# A nanobody against a thioesterase domain-containing protein from Ixodidae

Our target was a thioesterase domain-containing protein from Ixodidae: MFLVLPQVKLVSCEQEVAHFEMLVEKPHCNLSGTLHGGMAATLVDFYTCVLLSTAYDRRVLFASTELKTRFLGPAKMGDTILMETLIIHAGRTLACAEMDILDKATKKILVQGTHTAFIVPDEGK

Our starting nanobody, numbered sequentially along the chain: QVQLVESGGALVQPGGSLRLSCAASGFTGKIHIVRWYRQAPGKEREWVAGMIVKSGDTSYEDSVKGRFTISRDDARNTVYLQMNSLKPEDTAVYYCNVRSRGQYWGQGTQVTVSS

Modelled complex:
Amino acid sequence: MFLVLPQVKLVSCEQEVAHFEMLVEKPHCNLSGTLHGGMAATLVDFYTCVLLSTAYDRRVLFASTELKTRFLGPAKMGDTILMETLIIHAGRTLACAEMDILDKATKKILVQGTHTAFIVPDEGK
Amino acid sequence: QVQLVESGGALVQPGGSLRLSCAASGFTGKIHIVRWYRQAPGKEREWVAGMIVKSGDTSYEDSVKGRFTISRDDARNTVYLQMNSLKPEDTAVYYCNVRSRGQYWGQGTQVTVSS
Repeated sequence: MFLVLPQVKLVSCEQEVAHFEMLVEKPHCNLSGTLHGGMAATLVDFYTCVLLSTAYDRRVLFASTELKTRFLGPAKMGDTILMETLIIHAGRTLACAEMDILDKATKKILVQGTHTAFIVPDEGK
Repeated sequence: QVQLVESGGALVQPGGSLRLSCAASGFTGKIHIVRWYRQAPGKEREWVAGMIVKSGDTSYEDSVKGRFTISRDDARNTVYLQMNSLKPEDTAVYYCNVRSRGQYWGQGTQVTVSS
């Protein structure tokens, strides 16, 4: 069971694009006071799945096959990050989404994430 | 062969207007978000304006709000930046940015605002 981050707010959701934001606070940070790389990867993982779920008219389970993050710059404690999340493909067996994490004020790209997942077959009948 | 080609940059007097164009071609995926950035000499590239393609929602950096307008021609796959009431501080190379599957940048077009 992973921790839900109540500090993450949905700002907008328009079909295949969603914007979430989060104030970067001490629990999110490494010792240098910047957003921890593992936290950034968790945000990519979780919130791409939140958006992907909206592309299906039933409850689906995702099993990650690839989670890639590229770190381009730091997000500092006290900054607000904007998580720009996009559905790339929502198919029957595979789904792919991407997330850019931006500094909200400057729109500087800090993290580029890609998430590919297998849609767990519905065993039920 | 994704290509973004900016045009329309020029030398113009303070108070003048320009329209920048960014012609997009070769995209195999949807274009989700379009933006304009600018970079003045010796400074970092900064965001100017953005549009979410599907909804048409636009946003602007504070110093250009009310003077600059981002727009898009879906049929021509071209993004525009209408710049009015230009100031010397607007002098920069202007870059088109497109978010599709990945991030794409144009080569830039020079805007110079000077007497």

Every structure and every effect on binding described here was inferred by computation, and none was observed in an experiment.

## Arg99Tyr

Should the binder carry Arg99Tyr, the prediction ran, its affinity for the target would fall steeply. In the parent, meaning the best design so far, this CDR3 arginine lay against the target's Leu86 and Glu98 and formed salt bridges with Glu98 and Asp100. Tyrosine has no positive charge to offer those acids, which probably mattered. The candidate could not be placed reliably on the target, and we kept the parent.

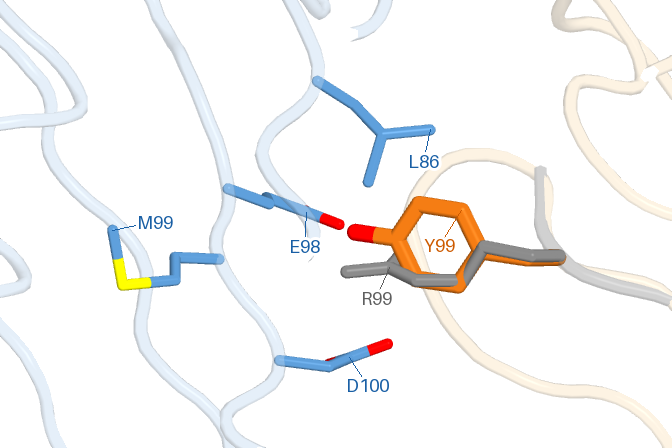
Arg99Tyr, laid onto the parent's pose, is shown with target Leu86, Glu98, Met99 and Asp100, the old side chain in gray, the new one in orange and the target's residues in blue. Throughout, dashed lines are the polar contacts of just the one model drawn; the description keeps to bonds found in a majority of the models.

## Ser100Tyr

With Ser100Tyr, the binder was expected to bind less tightly. Next door in CDR3, this serine only grazed the target's Ile88 and Glu98, while the tyrosine candidate had no dependable binding position. So little contact hardly explains the loss, and the parent stayed.

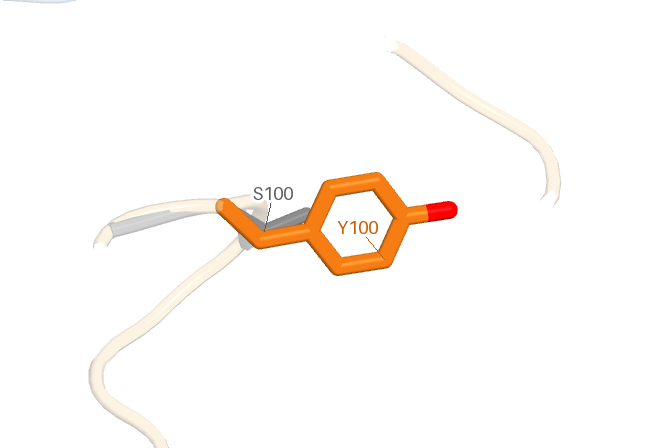
Ser100Tyr is shown in close-up, with no target residue near enough to be drawn.

## Arg35His + Gln103Leu

What Arg35His + Gln103Leu produced was much weaker predicted binding. The binder's Arg35, in CDR1, had made a salt bridge with target Glu84. Its Gln103, in CDR3, had hydrogen-bonded to target Asp100 and rested on Ile109. Histidine is shorter than arginine and mostly neutral, and a leucine side chain cannot hydrogen-bond. Either replacement could explain why the complex became uncertain, and neither was kept.

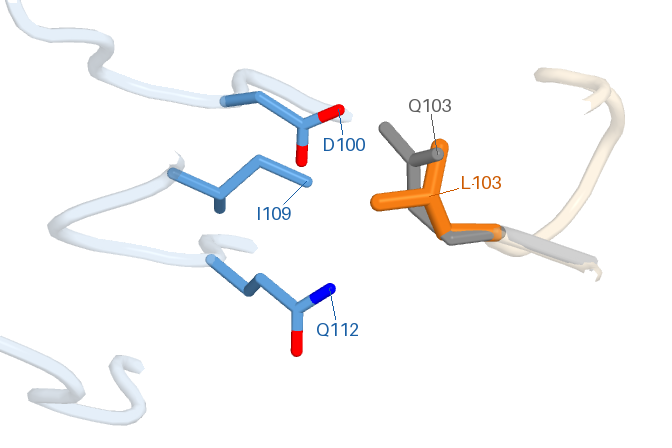
Gln103Leu, laid onto the parent's pose, is shown with target Asp100, Ile109 and Gln112.

## Ser100Asn

Next to the parent, the Ser100Asn candidate was predicted to bind far worse, and its placement was unreliable. Notice that asparagine is polar and much smaller than tyrosine, so aromatic bulk cannot be the whole story here. Perhaps serine suited the shape of the CDR3 loop, but its faint contacts gave no answer. We kept it.

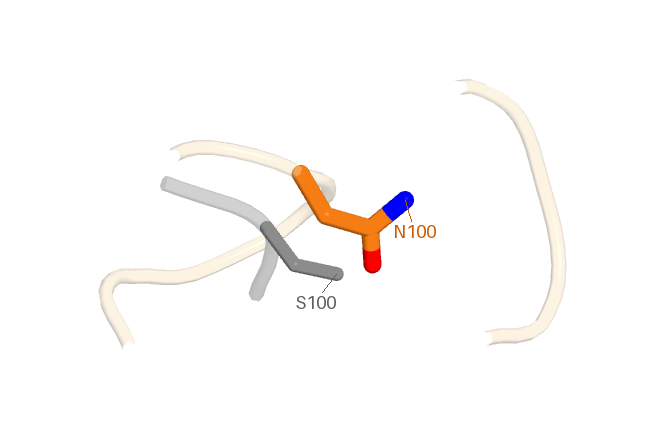
Ser100Asn is shown in close-up, with no target residue within drawing distance.

## Ser55Thr + Arg101Glu

Ser55Thr + Arg101Glu greatly weakened predicted binding. In the parent, Ser55 of CDR2 touched target Glu14, and Arg101 of CDR3 leaned on target Ile88. The candidate yielded no trustworthy complex. Threonine adds just a methyl group, whereas glutamate reverses a charge near the target's acidic Glu98. We might suspect the glutamate, but the pair could not be separated, and both were dropped.

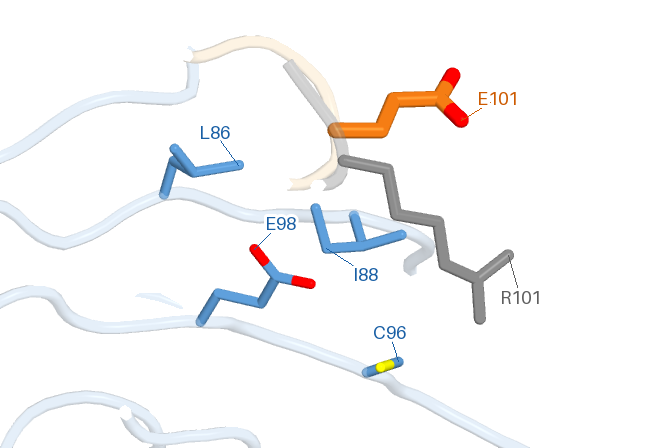
Arg101Glu is shown with target Leu86, Ile88, Cys96 and Glu98.

## Lys30Arg

We tried Lys30Arg, and modelled binding dropped. The binder's Lys30, in CDR1, lay along Glu16 in a target loop and formed a salt bridge with it. Arginine keeps the charge, yet this candidate found no convincing position. Its broader, flatter tip may have fitted less well, though the contacts could not establish that. Lysine stayed.

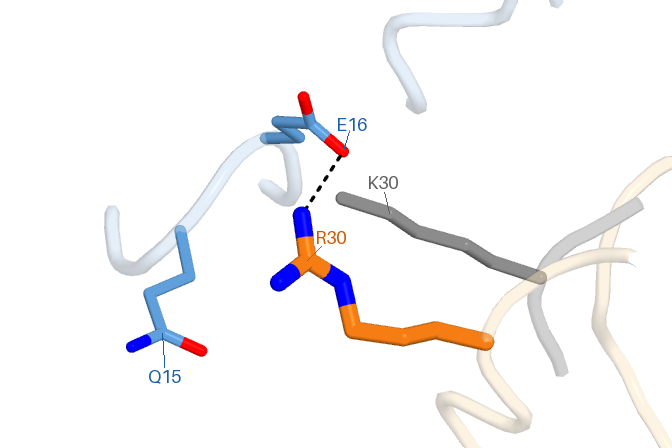
Lys30Arg is shown with target Gln15 and Glu16.

## Ile33Tyr + Ser100Lys

Should the binder carry Ile33Tyr + Ser100Lys, its affinity was predicted to fall sharply. Ile33, in CDR1, had sat against target Glu84, where a tyrosine ring might be crowded. But the binder's Ser100 had already proved sensitive by itself, so we cannot pin the loss on the tyrosine. No reliable complex emerged, and we went on with the parent.

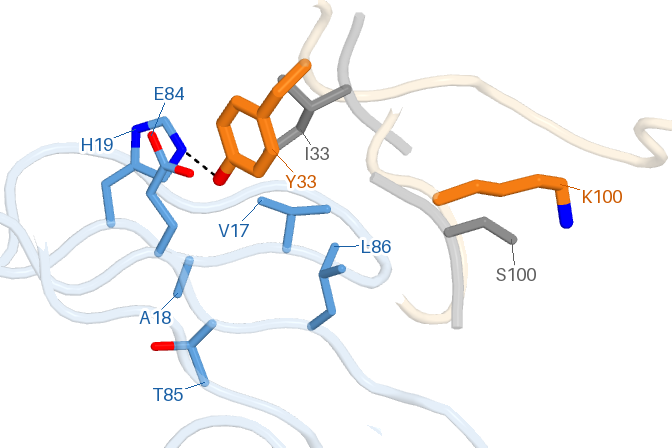
Ile33Tyr + Ser100Lys is shown with target Val17, Ala18, His19, Glu84, Thr85 and Leu86.

## Arg99Val + Ser100Glu

With Arg99Val + Ser100Glu, the binder was expected to bind much less tightly, and its position was left in doubt. Valine cannot reproduce the arginine's salt bridges to target Glu98 and Asp100, and glutamate put a negative charge where serine had brushed Glu98. Both replacements seem poorly suited to an acidic patch, although their separate shares are unknown. Neither went forward.

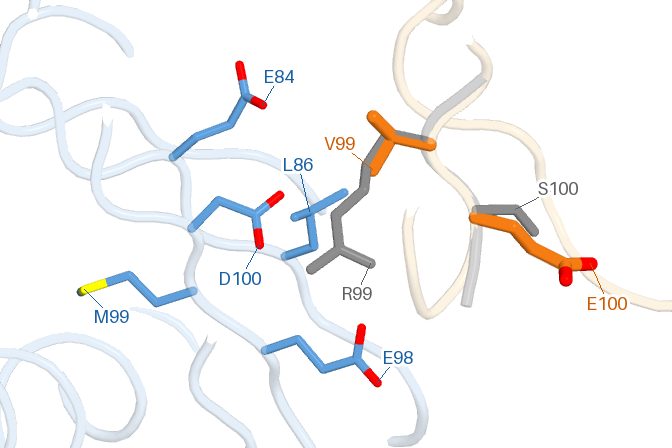
Arg99Val + Ser100Glu, laid onto the parent's pose, is shown with target Glu84, Leu86, Glu98, Met99 and Asp100.

## His32Arg

What His32Arg produced was tighter predicted binding. This CDR1 histidine had simply rested against target Leu86. Arginine kept that contact, added a salt bridge with Glu16, and hydrogen-bonded to the backbone of Glu16 and Ile87. Think of its anatomy: a long stem that can lie on a hydrophobic residue, and a charged tip that can donate hydrogen bonds in several directions. That combination probably explains the gain, and this candidate became the parent.

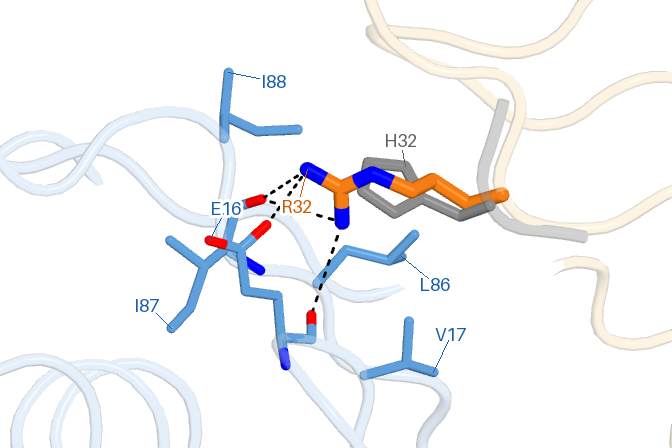
His32Arg is shown with target Glu16, Val17, Leu86, Ile87 and Ile88.

## Arg35Tyr + Gly102Phe

Next to the new parent, the Arg35Tyr + Gly102Phe candidate was predicted to bind far worse. Tyrosine removed the charge that had paired with target Glu84. Phenylalanine put a large ring on CDR3, where the backbone of Gly102 had hydrogen-bonded to target Glu98. Either could have unsettled the complex, which was no longer modelled with confidence, and we discarded both.

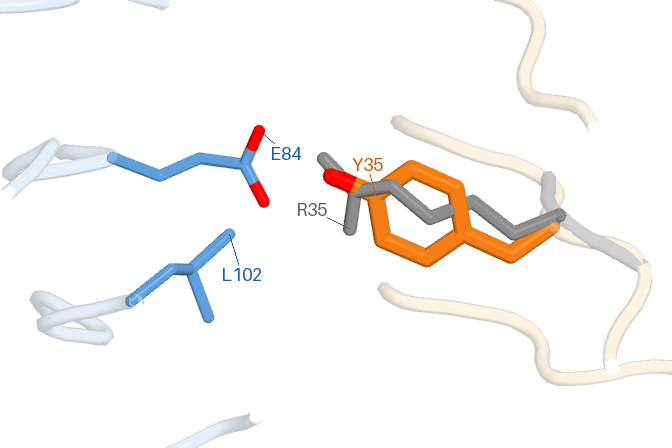
Arg35Tyr, laid onto the parent's pose, is shown with target Glu84 and Leu102.

## Ser55Lys + Gln103Asn

Ser55Lys + Gln103Asn strengthened predicted binding. In this parent, the binder's Ser55 scarcely reached target Glu14, whereas lysine lay against it. A positive charge plausibly suits that neighbor, although no salt bridge was modelled. At binder position 103, the shorter asparagine kept the hydrogen bond to target Asp100 and gave up the contact with Ile109, which suggests that contact was dispensable. We cannot credit either replacement alone, and they went forward together as the parent.

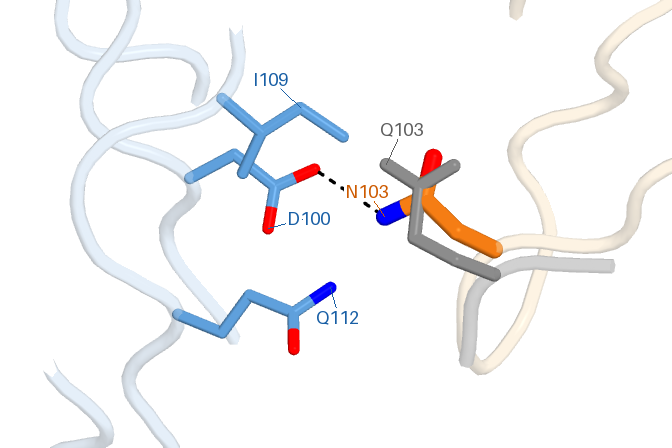
Gln103Asn is shown with target Asp100, Ile109 and Gln112.

## Gly102His

We tried Gly102His, and modelled binding dropped a long way, with no credible placement on the target. Why should a side chain matter when the bond to target Glu98 came from the binder's backbone? Glycine takes little room and allows backbone angles that other residues resist. Histidine, like phenylalanine before it, may have crowded the site or reshaped the loop. We kept glycine.

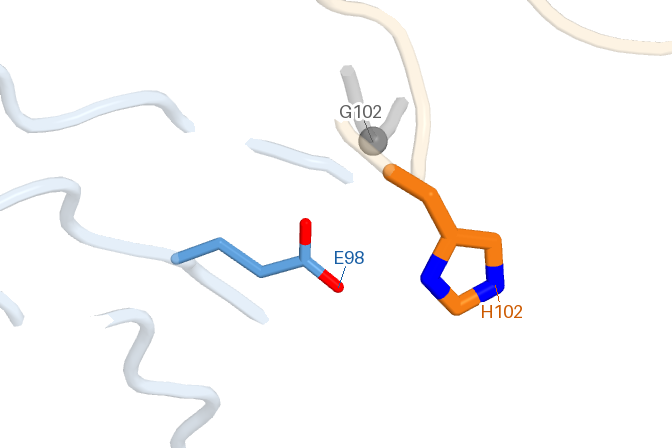
Gly102His is shown with target Glu98.

## Arg35Leu

Should the binder carry Arg35Leu, its computed affinity would fall heavily. Here, too, the complex was poorly defined, and this time position 35 had changed alone. Leucine cannot form the salt bridge with target Glu84. Losing that pairing is a likely cause, and it fits the earlier histidine and tyrosine candidates as well. The parent stood.

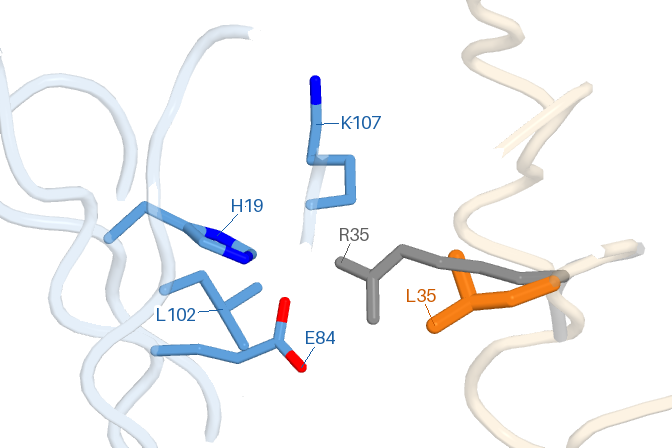
Arg35Leu, laid onto the parent's pose, is shown with target His19, Glu84, Leu102 and Lys107.

## Arg99Leu

With Arg99Leu, the binder was expected to bind far less tightly. The parent's arginine lay against target Leu86 and Asp100, with salt bridges to Glu98 and Asp100. Leucine might seem a natural partner for Leu86, but the candidate had no secure position and was set aside. Taken with tyrosine and valine, this suggests that hydrophobic contact could not stand in for the charge.

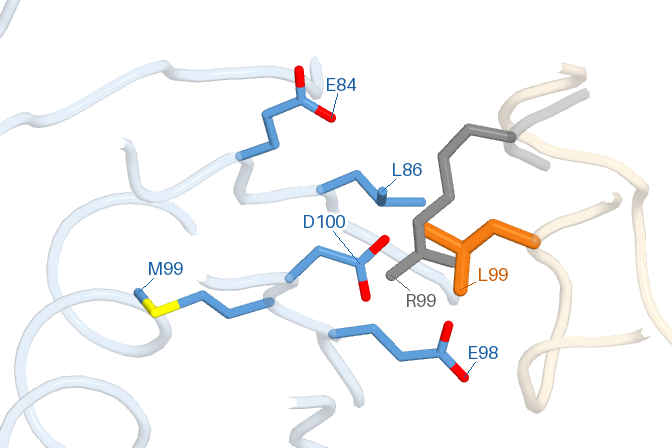
Arg99Leu is shown with target Glu84, Leu86, Glu98, Met99 and Asp100.

## Ile52Ser

What Ile52Ser produced, according to the model, was tighter binding. This CDR2 isoleucine had made only glancing contact with target His19. Serine instead hydrogen-bonded to Glu14. A small hydroxyl paired with a carboxylate was probably more useful than a hydrophobic group with little to cover. This candidate became the parent.

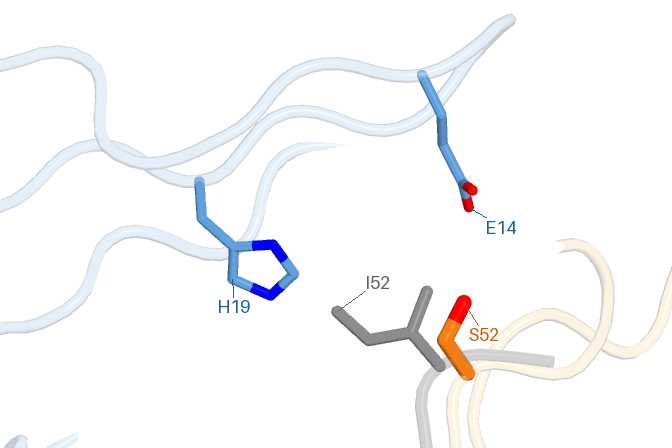
Ile52Ser is shown with target Glu14 and His19.

## Arg32His

Next to the parent, the Arg32His candidate was predicted to bind much worse. Restoring the original histidine preserved the contacts that arginine now made with target Val17 and Leu86. It lost the salt bridge with Glu16 and the hydrogen bonds to the backbone of Glu16 and Ile87. With the hydrophobic contacts still present, we can infer that the arginine's advantage lay mainly in its charged tip. Arginine stayed.

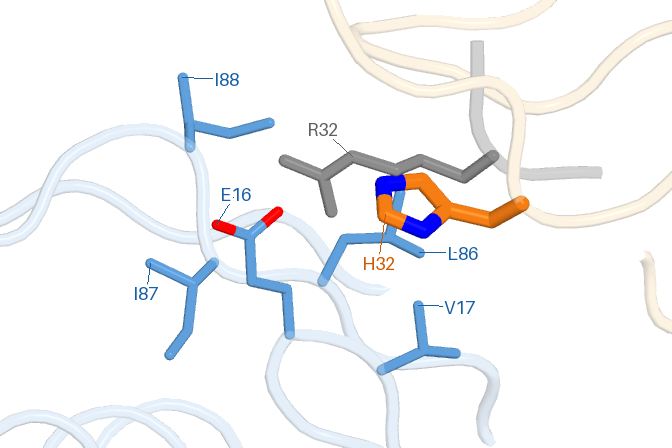
Arg32His is shown with target Glu16, Val17, Leu86, Ile87 and Ile88.

## The design as a whole

The best design carried His32Arg + Ile52Ser + Ser55Lys + Gln103Asn. It was predicted to bind far better than the starting nanobody, although confidence in its interface was only moderate.

Its sequence was: QVQLVESGGALVQPGGSLRLSCAASGFTGKIRIVRWYRQAPGKEREWVAGMSVKKGDTSYEDSVKGRFTISRDDARNTVYLQMNSLKPEDTAVYYCNVRSRGNYWGQGTQVTVSS

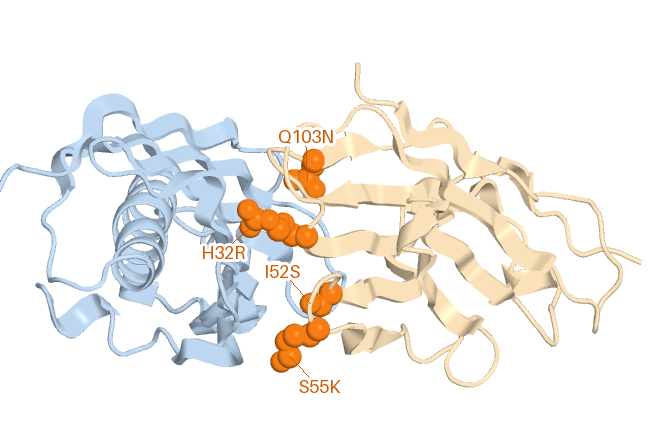
The whole final complex is shown with the target in pale blue, the binder in pale orange and the side chains that differ from the start as orange spheres.

## What this target wants from a binder

So what should you take away? The predictions favored positive charges and hydrogen-bond donors facing a largely acidic surface of strands and adjoining loops. The clearest support was for binder arginines: Arg32 reaching target Glu16 and the backbone of Glu16 and Ile87, Arg35 pairing with Glu84, and Arg99 bridging Glu98 and Asp100. At binder position 30, also facing Glu16, lysine was preferred to arginine, so charge alone was not enough.

Elsewhere, the predictions favored small residues: Ser52 bonding to target Glu14, Gly102 offering its backbone to Glu98, and Ser100, for reasons the contacts left unexplained. The binder's Lys55 against target Glu14 and its Asn103 bonding to target Asp100 were supported only as a pair.

The binder's Ile33 and Arg101 rested on target Glu84 and Ile88, respectively, but were never replaced alone. Its Lys54 hydrogen-bonded to Gln15, while framework Tyr37 and Trp47 met Lys107 and framework Glu44 paired with Lys108. Those positions were never varied, so their importance remained untested.

The predictions argued against trading the key arginines for neutral or hydrophobic residues, and against enlarging binder positions 100 and 102. More tentatively, since it was only tried alongside other replacements, they argued against adding negative charge to CDR3.